Client: My target is an SIS domain-containing protein from unclassified Elusimicrobiota.

Target sequence: MEEAQRTGRFVWVCGNGGSAATSAHVGCDFGKTAAKAGAKPLKAVSLSDNTAFMTAVGNDLSFEETFSRQLENVVAAGDVVVLITGSGNSPNLLKAAKLSRGRGAKVIGLLGFDGGRLKAMCDESLLIPSDQYGVIEDMHMSVAHILTFYLKQKKT

Starting binder: SLEGLDFIEQVLQIMKDFLKNNKATDEELKALKADILGVVVVMKKKIEVYSPKQQKMIRESVLKLIKRGFEYLFKNN

This is the structural model for those sequences.
Amino acid sequence: MEEAQRTGRFVWVCGNGGSAATSAHVGCDFGKTAAKAGAKPLKAVSLSDNTAFMTAVGNDLSFEETFSRQLENVVAAGDVVVLITGSGNSPNLLKAAKLSRGRGAKVIGLLGFDGGRLKAMCDESLLIPSDQYGVIEDMHMSVAHILTFYLKQKKT
Amino acid sequence: SLEGLDFIEQVLQIMKDFLKNNKATDEELKALKADILGVVVVMKKKIEVYSPKQQKMIRESVLKLIKRGFEYLFKNN
Repeated sequence: MEEAQRTGRFVWVCGNGGSAATSAHVGCDFGKTAAKAGAKPLKAVSLSDNTAFMTAVGNDLSFEETFSRQLENVVAAGDVVVLITGSGNSPNLLKAAKLSRGRGAKVIGLLGFDGGRLKAMCDESLLIPSDQYGVIEDMHMSVAHILTFYLKQKKT
Repeated sequence: SLEGLDFIEQVLQIMKDFLKNNKATDEELKALKADILGVVVVMKKKIEVYSPKQQKMIRESVLKLIKRGFEYLFKNN
């Protein structure tokens, strides 16, 4: 029964602050905007979007568990987890990375500065070595748009 | 090899390779090229204020993610 809930591969997207907005945009672009006649969209979900879950965990447990508690219920081997951050040191993303790799998911980091502690936990990463969040966030979203343009042209 | 191409052409070449492997037509590739060129030119301009070393690191990271990220994100869907 529970194994049937995990049919198909998912892309889970997580970010804080401005990167939460990026996470939501990526989820929308990969799931909806990339779709067109003949195109196959990704199963992409932003975990930054569930404010009830985020605030409940932050209030009742800890903010560092806000993504790992969501991922614990849903992440499966072969899934992709995209973690979006400037610093690379946010505790809730570090916990998300650790849980996700332990469950056999691939972790992709969209990073800034020096990549922080998260860089070593990613299977692949985009590193924007800048100290300006605006530049970091613009570059992260630009790469996401490039991927979305590909999805709009991809055929099954 | 991607070495020796400028950044814009390197990004476009990676995308062309993925699209041809997914049966894209030449005309679909032309439309994609126009869309990507605008984004990549802006990306290149945004990083011009950084040192040549930082610019190289950013370009390498973008190319690596585009190539490897496609394999992880899209190959199995």

Consultant: All the structures and binding effects I describe come from computed predictions, not laboratory measurements.

Client: I'm worried Phe18→Leu/Glu28→His might wreck binding. Should I be?

Consultant: Yes, binding is predicted to worsen. In the starting binder, Phe18 rests against target Tyr150 and Glu28 forms a salt bridge with target Lys155. Leucine lacks the ring and histidine the negative charge, so either could matter, but the variant has no reliable placement to inspect. The start remains the running best.

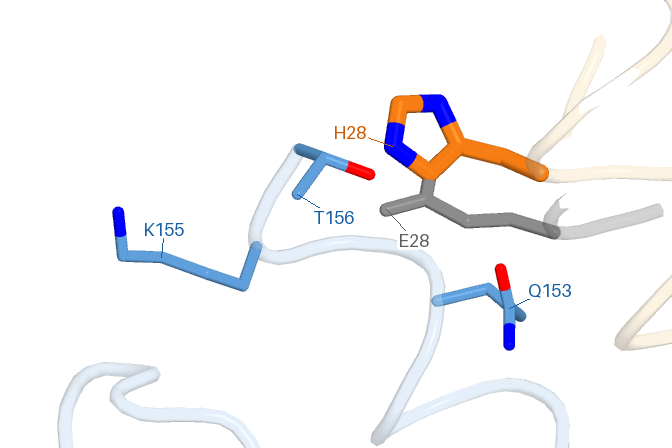
Glu28→His near target Gln153, Lys155 and Thr156, with the old side chain gray, the new one orange and target residues blue. Each close-up shows one of several predicted models, with close polar atoms joined by dashes; only those that persist from model to model count as bonds in the text.

Client: With Tyr50→Glu/Gln54→Arg, does the binder become less sticky?

Consultant: No, it is predicted to become far stickier. Binder Glu50 keeps tyrosine's hydrogen bond to target Ser130, though it loses Val135. Arg54 preserves glutamine's bond to the backbone of target Pro129 and adds a salt bridge to Asp131. That charge pairing plausibly helps, although the mutations share the credit. This becomes the running best.

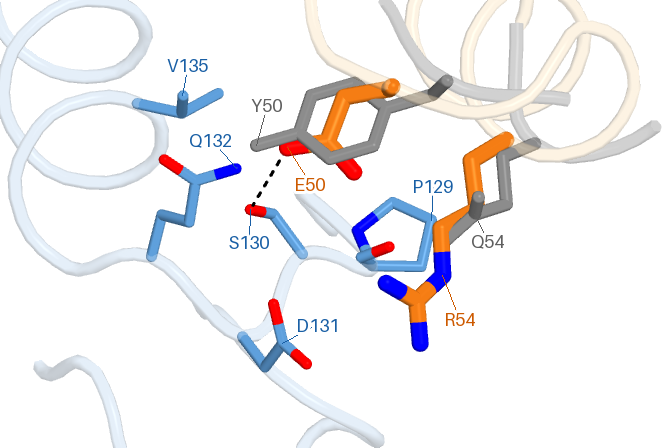
Tyr50→Glu/Gln54→Arg beside target Pro129, Ser130, Asp131, Gln132 and Val135.

Client: Give me a call on Tyr72→His/Leu73→Met: keep, cut, or indifferent?

Consultant: Cut; predicted binding falls sharply. Binder Tyr72 spans target Lys106, Ile108 and Glu124, whereas the smaller histidine reaches only Glu124. Methionine at 73 retains target Phe30 and Ile108 but gives up leucine's contacts with Val11 and Val80. Together they seem to leave this largely nonpolar patch poorly covered.

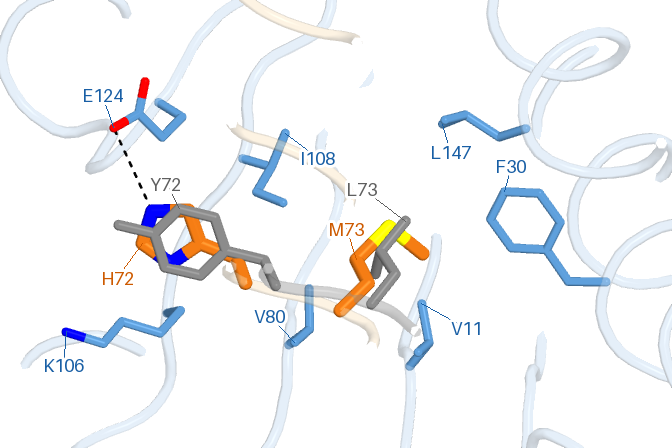
Tyr72→His/Leu73→Met among target Val11, Phe30, Val80, Lys106, Ile108 and Glu124.

Client: Is Leu19→Gln/Phe74→Ile harmful or helpful?

Consultant: Harmful, the prediction suggests, so it is dropped. Binder Leu19 leans on target Gln153, while glutamine finds no lasting partner. Phe74 touches target Leu42, Leu147, Tyr150, Leu151 and Lys154, and isoleucine keeps only Tyr150. Both lose contacts, but this pair can't show which loss matters.

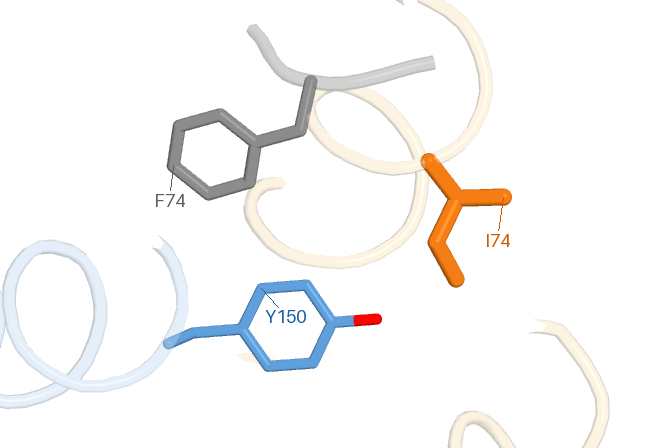
Phe74→Ile beside target Tyr150, with the old binder laid onto the new pose.

Client: Should I fear for binding with Leu32→Glu/Asn77→Lys?

Consultant: Yes, it is expected to weaken, so neither mutation stays. Like leucine, binder Glu32 meets target Phe149 and Gln153, and it even adds a hydrogen bond to Gln153. A carboxylate against a phenyl ring may cost more than that bond repays. At the binder's tip, Asn77 only grazes target Lys40, and lysine makes no consistent contact.

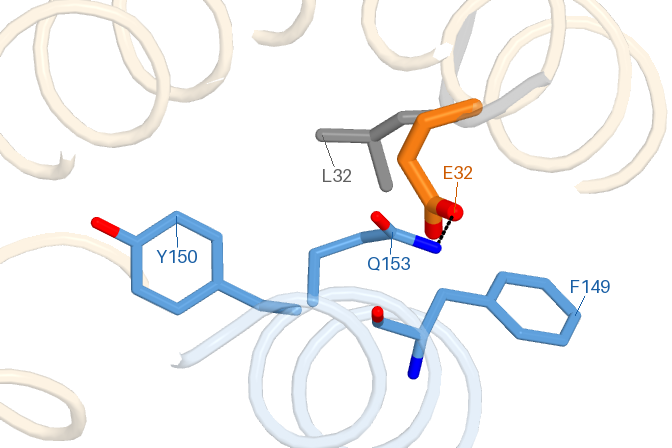
Leu32→Glu next to target Phe149, Tyr150 and Gln153.

Client: Does Ile36→Tyr/Ile66→Lys make the binder less sticky?

Consultant: Yes, far less in the prediction, and it is discarded. Binder Ile36 lies against target Phe149, and Ile66 against target Ile146. The variant finds no convincing pose, so I can only infer that a bulky ring, a buried charge or both disrupt the fit along this hydrophobic helix.

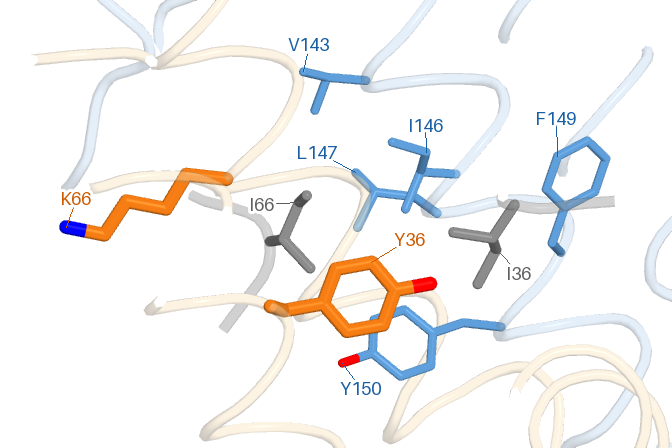
Ile36→Tyr/Ile66→Lys laid onto the earlier design's pose, near target Val143, Ile146, Leu147, Phe149 and Tyr150.

Client: What's your call on Phe18→Arg/Leu65→Phe?

Consultant: Keep; predicted binding improves. Binder Arg18 still lies against target Tyr150, as phenylalanine did. Leu65 touches target Ser125 and Leu126, and the larger Phe65 also reaches Ile108 and Val143. Better filling between the target's strands and helix is a likely reason, though both mutations arrive together. This is now the running best.

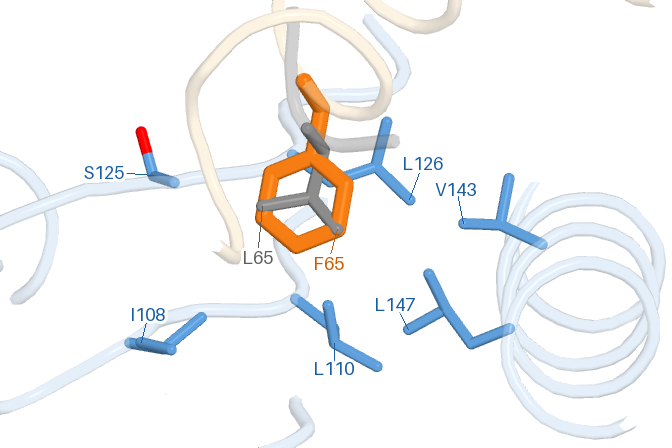
Leu65→Phe among target Ile108, Leu110, Ser125, Leu126, Val143 and Leu147.

Client: Would Lys23→Leu/Thr25→Glu hurt or help?

Consultant: Hurt, going by the prediction, so it goes. Both original residues sit in a binder loop and merely brush target Lys155. Leu23 skims target Gln153, and Glu25 finds no regular partner. Such faint contacts explain little, though nearby binder Asn22 loses its hold on target Lys154 and Lys155.

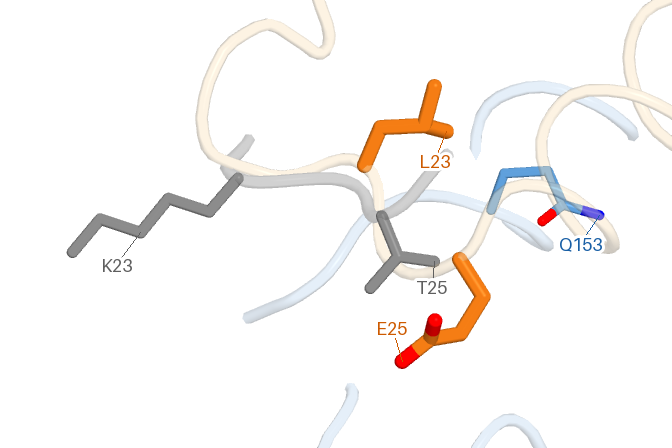
Lys23→Leu/Thr25→Glu near target Gln153, with the old binder laid onto the new pose.

Client: I'm uneasy about Leu19→Asn/Val39→Gln. Should I be?

Consultant: Yes, modelled binding declines, and the running best stands. Binder Leu19 now touches target Tyr150, Gln153 and Lys154, but asparagine keeps only Tyr150. Gln39 turns valine's contact with target Ser142 into a hydrogen bond while sitting against His145, Ile146 and Phe149. Polar amides may suit these positions less than nonpolar side chains do.

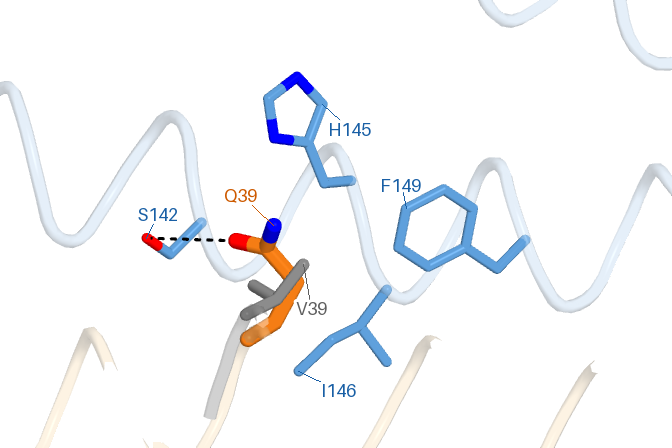
Val39→Gln beside target Ser142, His145, Ile146 and Phe149.

Client: Is the Leu19→Tyr/Gly69→Met variant less sticky?

Consultant: Yes, it is predicted to be much less sticky, and it is dropped. Binder Tyr19 holds only target Gln153, losing leucine's Tyr150 and Lys154. Gly69 hardly meets target Ile108 and Glu124, while methionine presses against both and Leu147. Extra contact needn't mean a better fit: glycine may be what lets this helix sit close.

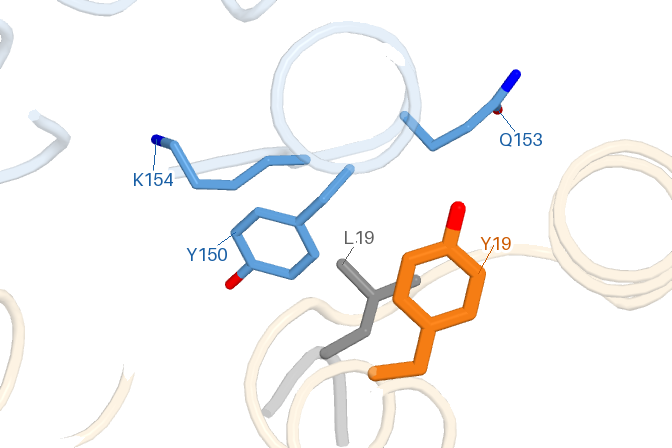
Leu19→Tyr near target Tyr150, Gln153 and Lys154.

Client: Keep, cut, or indifferent on Asn22→Asp/Leu73→Ile?

Consultant: Indifferent; predicted binding is about flat, so neither carries forward. Binder Asp22 keeps asparagine's hydrogen bond to the backbone of target Lys155 and adds bonding to Thr156, but leaves Lys154. Ile73 trades leucine's target Val11 and Val80 for Phe30, Leu42 and Ile108, apparently one greasy fit for another.

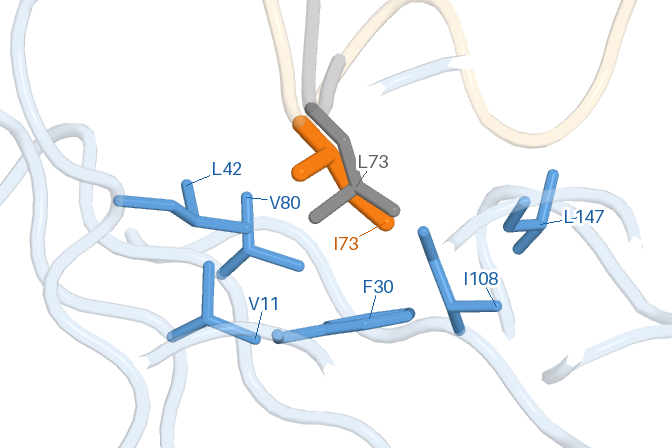
Leu73→Ile among target Val11, Phe30, Leu42, Val80, Ile108 and Leu147.

Client: Is Val39→Ile/Leu73→Ile harmful or helpful?

Consultant: Neither, in the prediction, so the running best is unchanged. Binder Ile39 keeps valine's target Ser142 and Ile146, exchanging His145 for Phe149. Ile73 this time retains target Val11 and takes Leu42 and Ile108 in place of Val80. Both sites seem to tolerate a similar branched hydrocarbon.

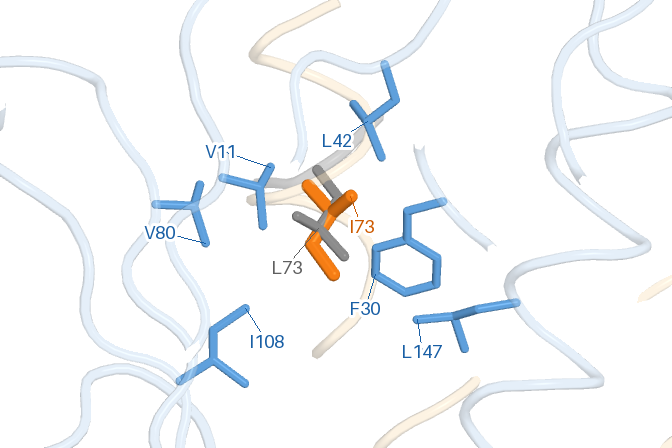
Leu73→Ile with target Val11, Phe30, Leu42, Val80, Ile108 and Leu147 around it.

Client: Could Leu32→Lys/Phe74→Leu wreck binding?

Consultant: No, it is predicted to leave binding about the same, and it isn't adopted. Binder Lys32 keeps leucine's contact with target Phe149 and adds Gln153; its long hydrocarbon stem may stand in for leucine better than glutamate does. Leu74 holds target Leu147 and Tyr150 but loses Leu151, suggesting the ring is dispensable.

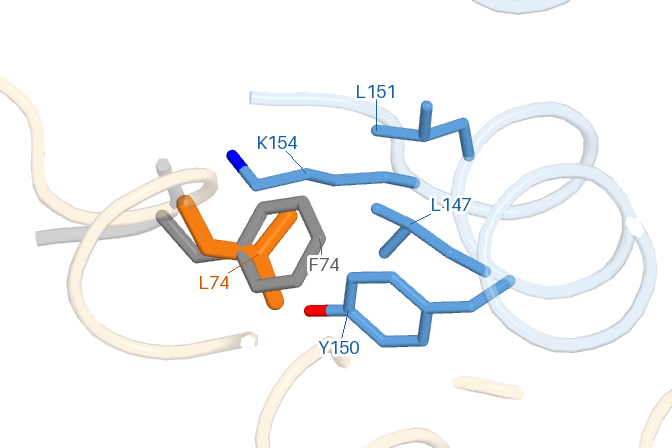
Phe74→Leu beside target Leu147, Tyr150, Leu151 and Lys154.

Client: With Leu19→Val/Asp35→Leu, does the binder lose stickiness?

Consultant: Yes, it is expected to, so the pair is set aside. Binder Val19 reaches target Tyr150 but falls short of Gln153 and Lys154. Leu35 still touches target Phe149, yet cannot form aspartate's salt bridge with Lys152. Every variant replacing Leu19 has fared worse, though always with another mutation alongside.

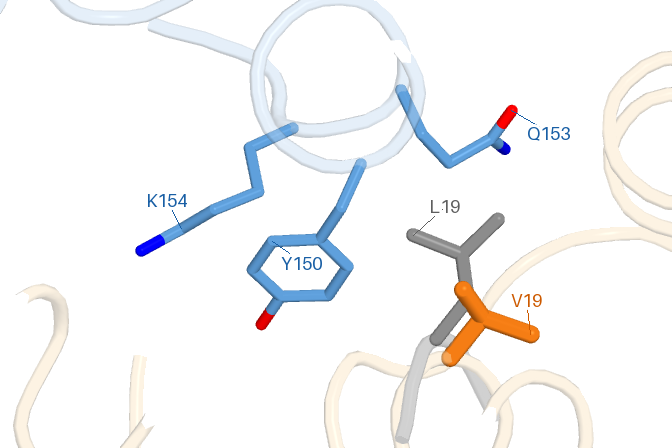
Leu19→Val near target Tyr150, Gln153 and Lys154.

Client: Give me a call on Ile58→Gly/Ser61→Phe.

Consultant: Cut; predicted binding is far worse. Binder Ile58 nestles among target Ile128, Pro129 and Met139, while Ser61 hydrogen-bonds to the backbone of target Leu127. Glycine removes the nonpolar side chain, and phenylalanine replaces a small hydroxyl with bulk. Either could be costly, but no trustworthy pose emerges to confirm it.

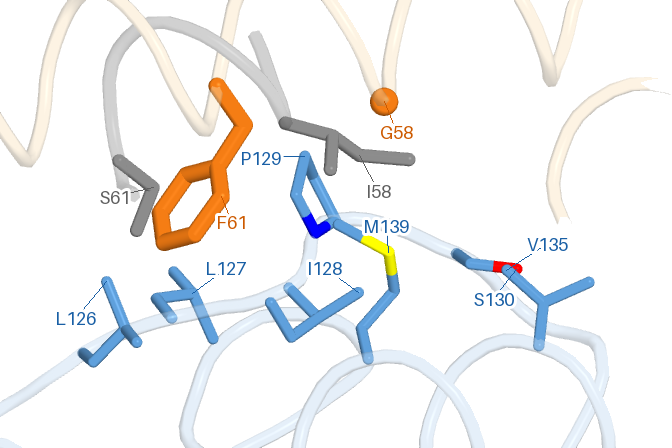
Ile58→Gly/Ser61→Phe near target Leu126, Leu127, Ile128, Pro129, Ser130 and Met139.

Client: Does Asn22→Asp/Phe74→Ile harm or help?

Consultant: It helps, according to the prediction, and becomes the running best. Binder Asp22 stays against target Lys154 and hydrogen-bonds to Tyr150 instead of the Lys155 backbone. Ile74 keeps target Tyr150 but loses Leu147 and Leu151. These contacts don't clearly explain the gain. Each mutation appeared earlier in a pair that brought no benefit, so context seems to matter.

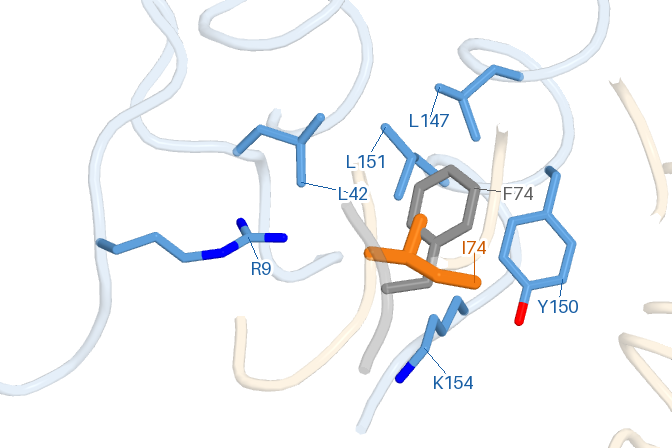
Phe74→Ile near target Arg9, Leu42, Leu147, Tyr150, Leu151 and Lys154.

Client: I'm worried about Arg54→Lys/Phe65→Leu. Should I be?

Consultant: Yes, binding is predicted to worsen, so both are rejected. Despite its positive charge, binder Lys54 only brushes target Pro129 and Asp131, losing arginine's salt bridge. Phe65 covers target Ile108, Leu110, Glu124, Ser125, Leu126 and Val143, while leucine keeps just Leu126. This fits the earlier gains with Arg54 and Phe65, without separating their contributions.

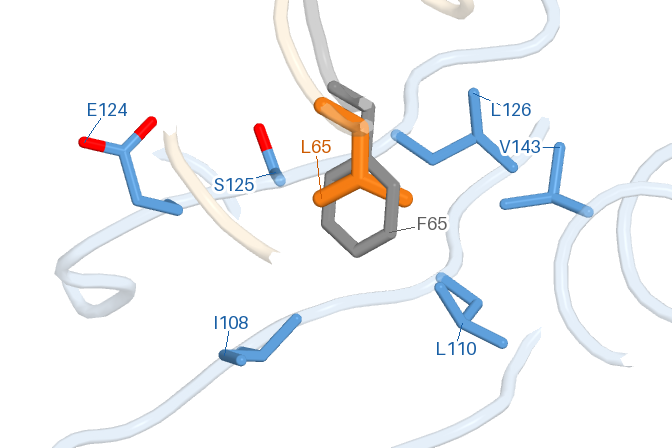
Phe65→Leu among target Ile108, Leu110, Glu124, Ser125, Leu126 and Val143.

Client: Does Arg54→Glu/Ser61→Pro leave the binder less sticky?

Consultant: Yes, far less by prediction, with no dependable pose, so it is dropped. Binder Glu54 would face target Asp131 with a like charge where arginine forms a salt bridge. Pro61 cannot make serine's hydrogen bond to the backbone of target Leu127 and may kink the binder's helix. Both explanations are inferences.

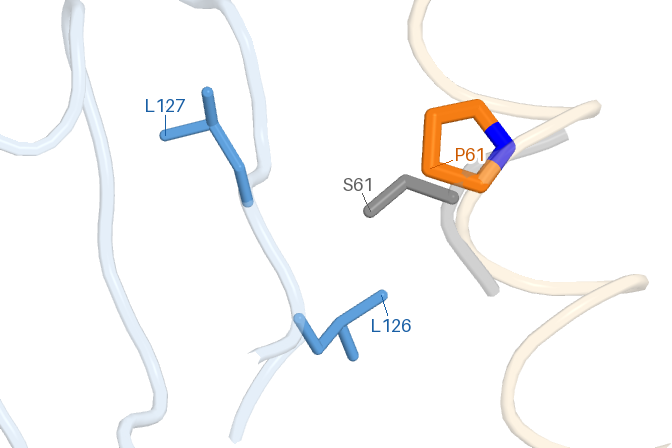
Ser61→Pro beside target Leu126 and Leu127.

Client: Which design comes out best overall?

Consultant: The one carrying Phe18→Arg/Asn22→Asp/Tyr50→Glu/Gln54→Arg/Leu65→Phe/Phe74→Ile. It is predicted to bind far better than the start, with a confidently modelled interface.

Final binder: SLEGLDFIEQVLQIMKDRLKNDKATDEELKALKADILGVVVVMKKKIEVESPKRQKMIRESVLKFIKRGFEYLIKNN

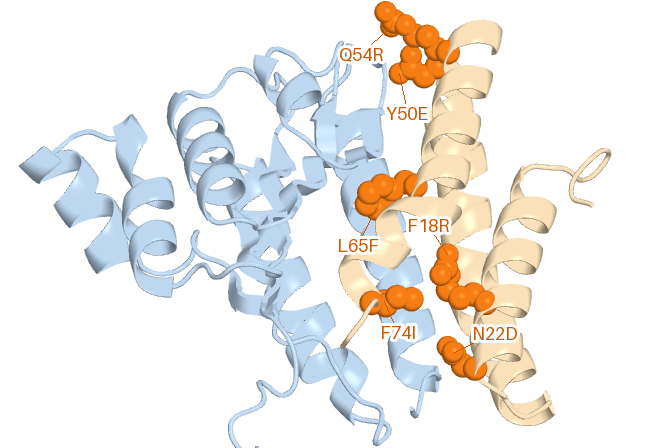
The whole final complex, with the target pale blue, the binder pale orange and side chains that differ from the start as orange spheres.

Client: What does this target want from a binder?

Consultant: With the caution that every mutation came paired, the predictions favor nonpolar cover for the target helix running through Met139, Val143, Ile146, Phe149 and Tyr150. Binder Met15, Leu19, Leu32, Ile36, Val39, Met43, Ile58 and Phe70 supply it. Against the target's strands, they favor aromatic binder residues at 65 and 72, with leucine or isoleucine at 73. Binder position 74 can do without a ring.

Around that core, they favor matched polar partners: binder Arg54 with target Asp131, Glu50 with Ser130, Asp35 with Lys152, Lys46 with Asp138, and a small Ser61 with the Leu127 backbone.

On the binder, they argue against replacing Leu19, adding bulk at 36 or 69, putting a charge at 66 or an acid at 32 or 54, stripping the side chain from 58, and placing a ring or proline at 61.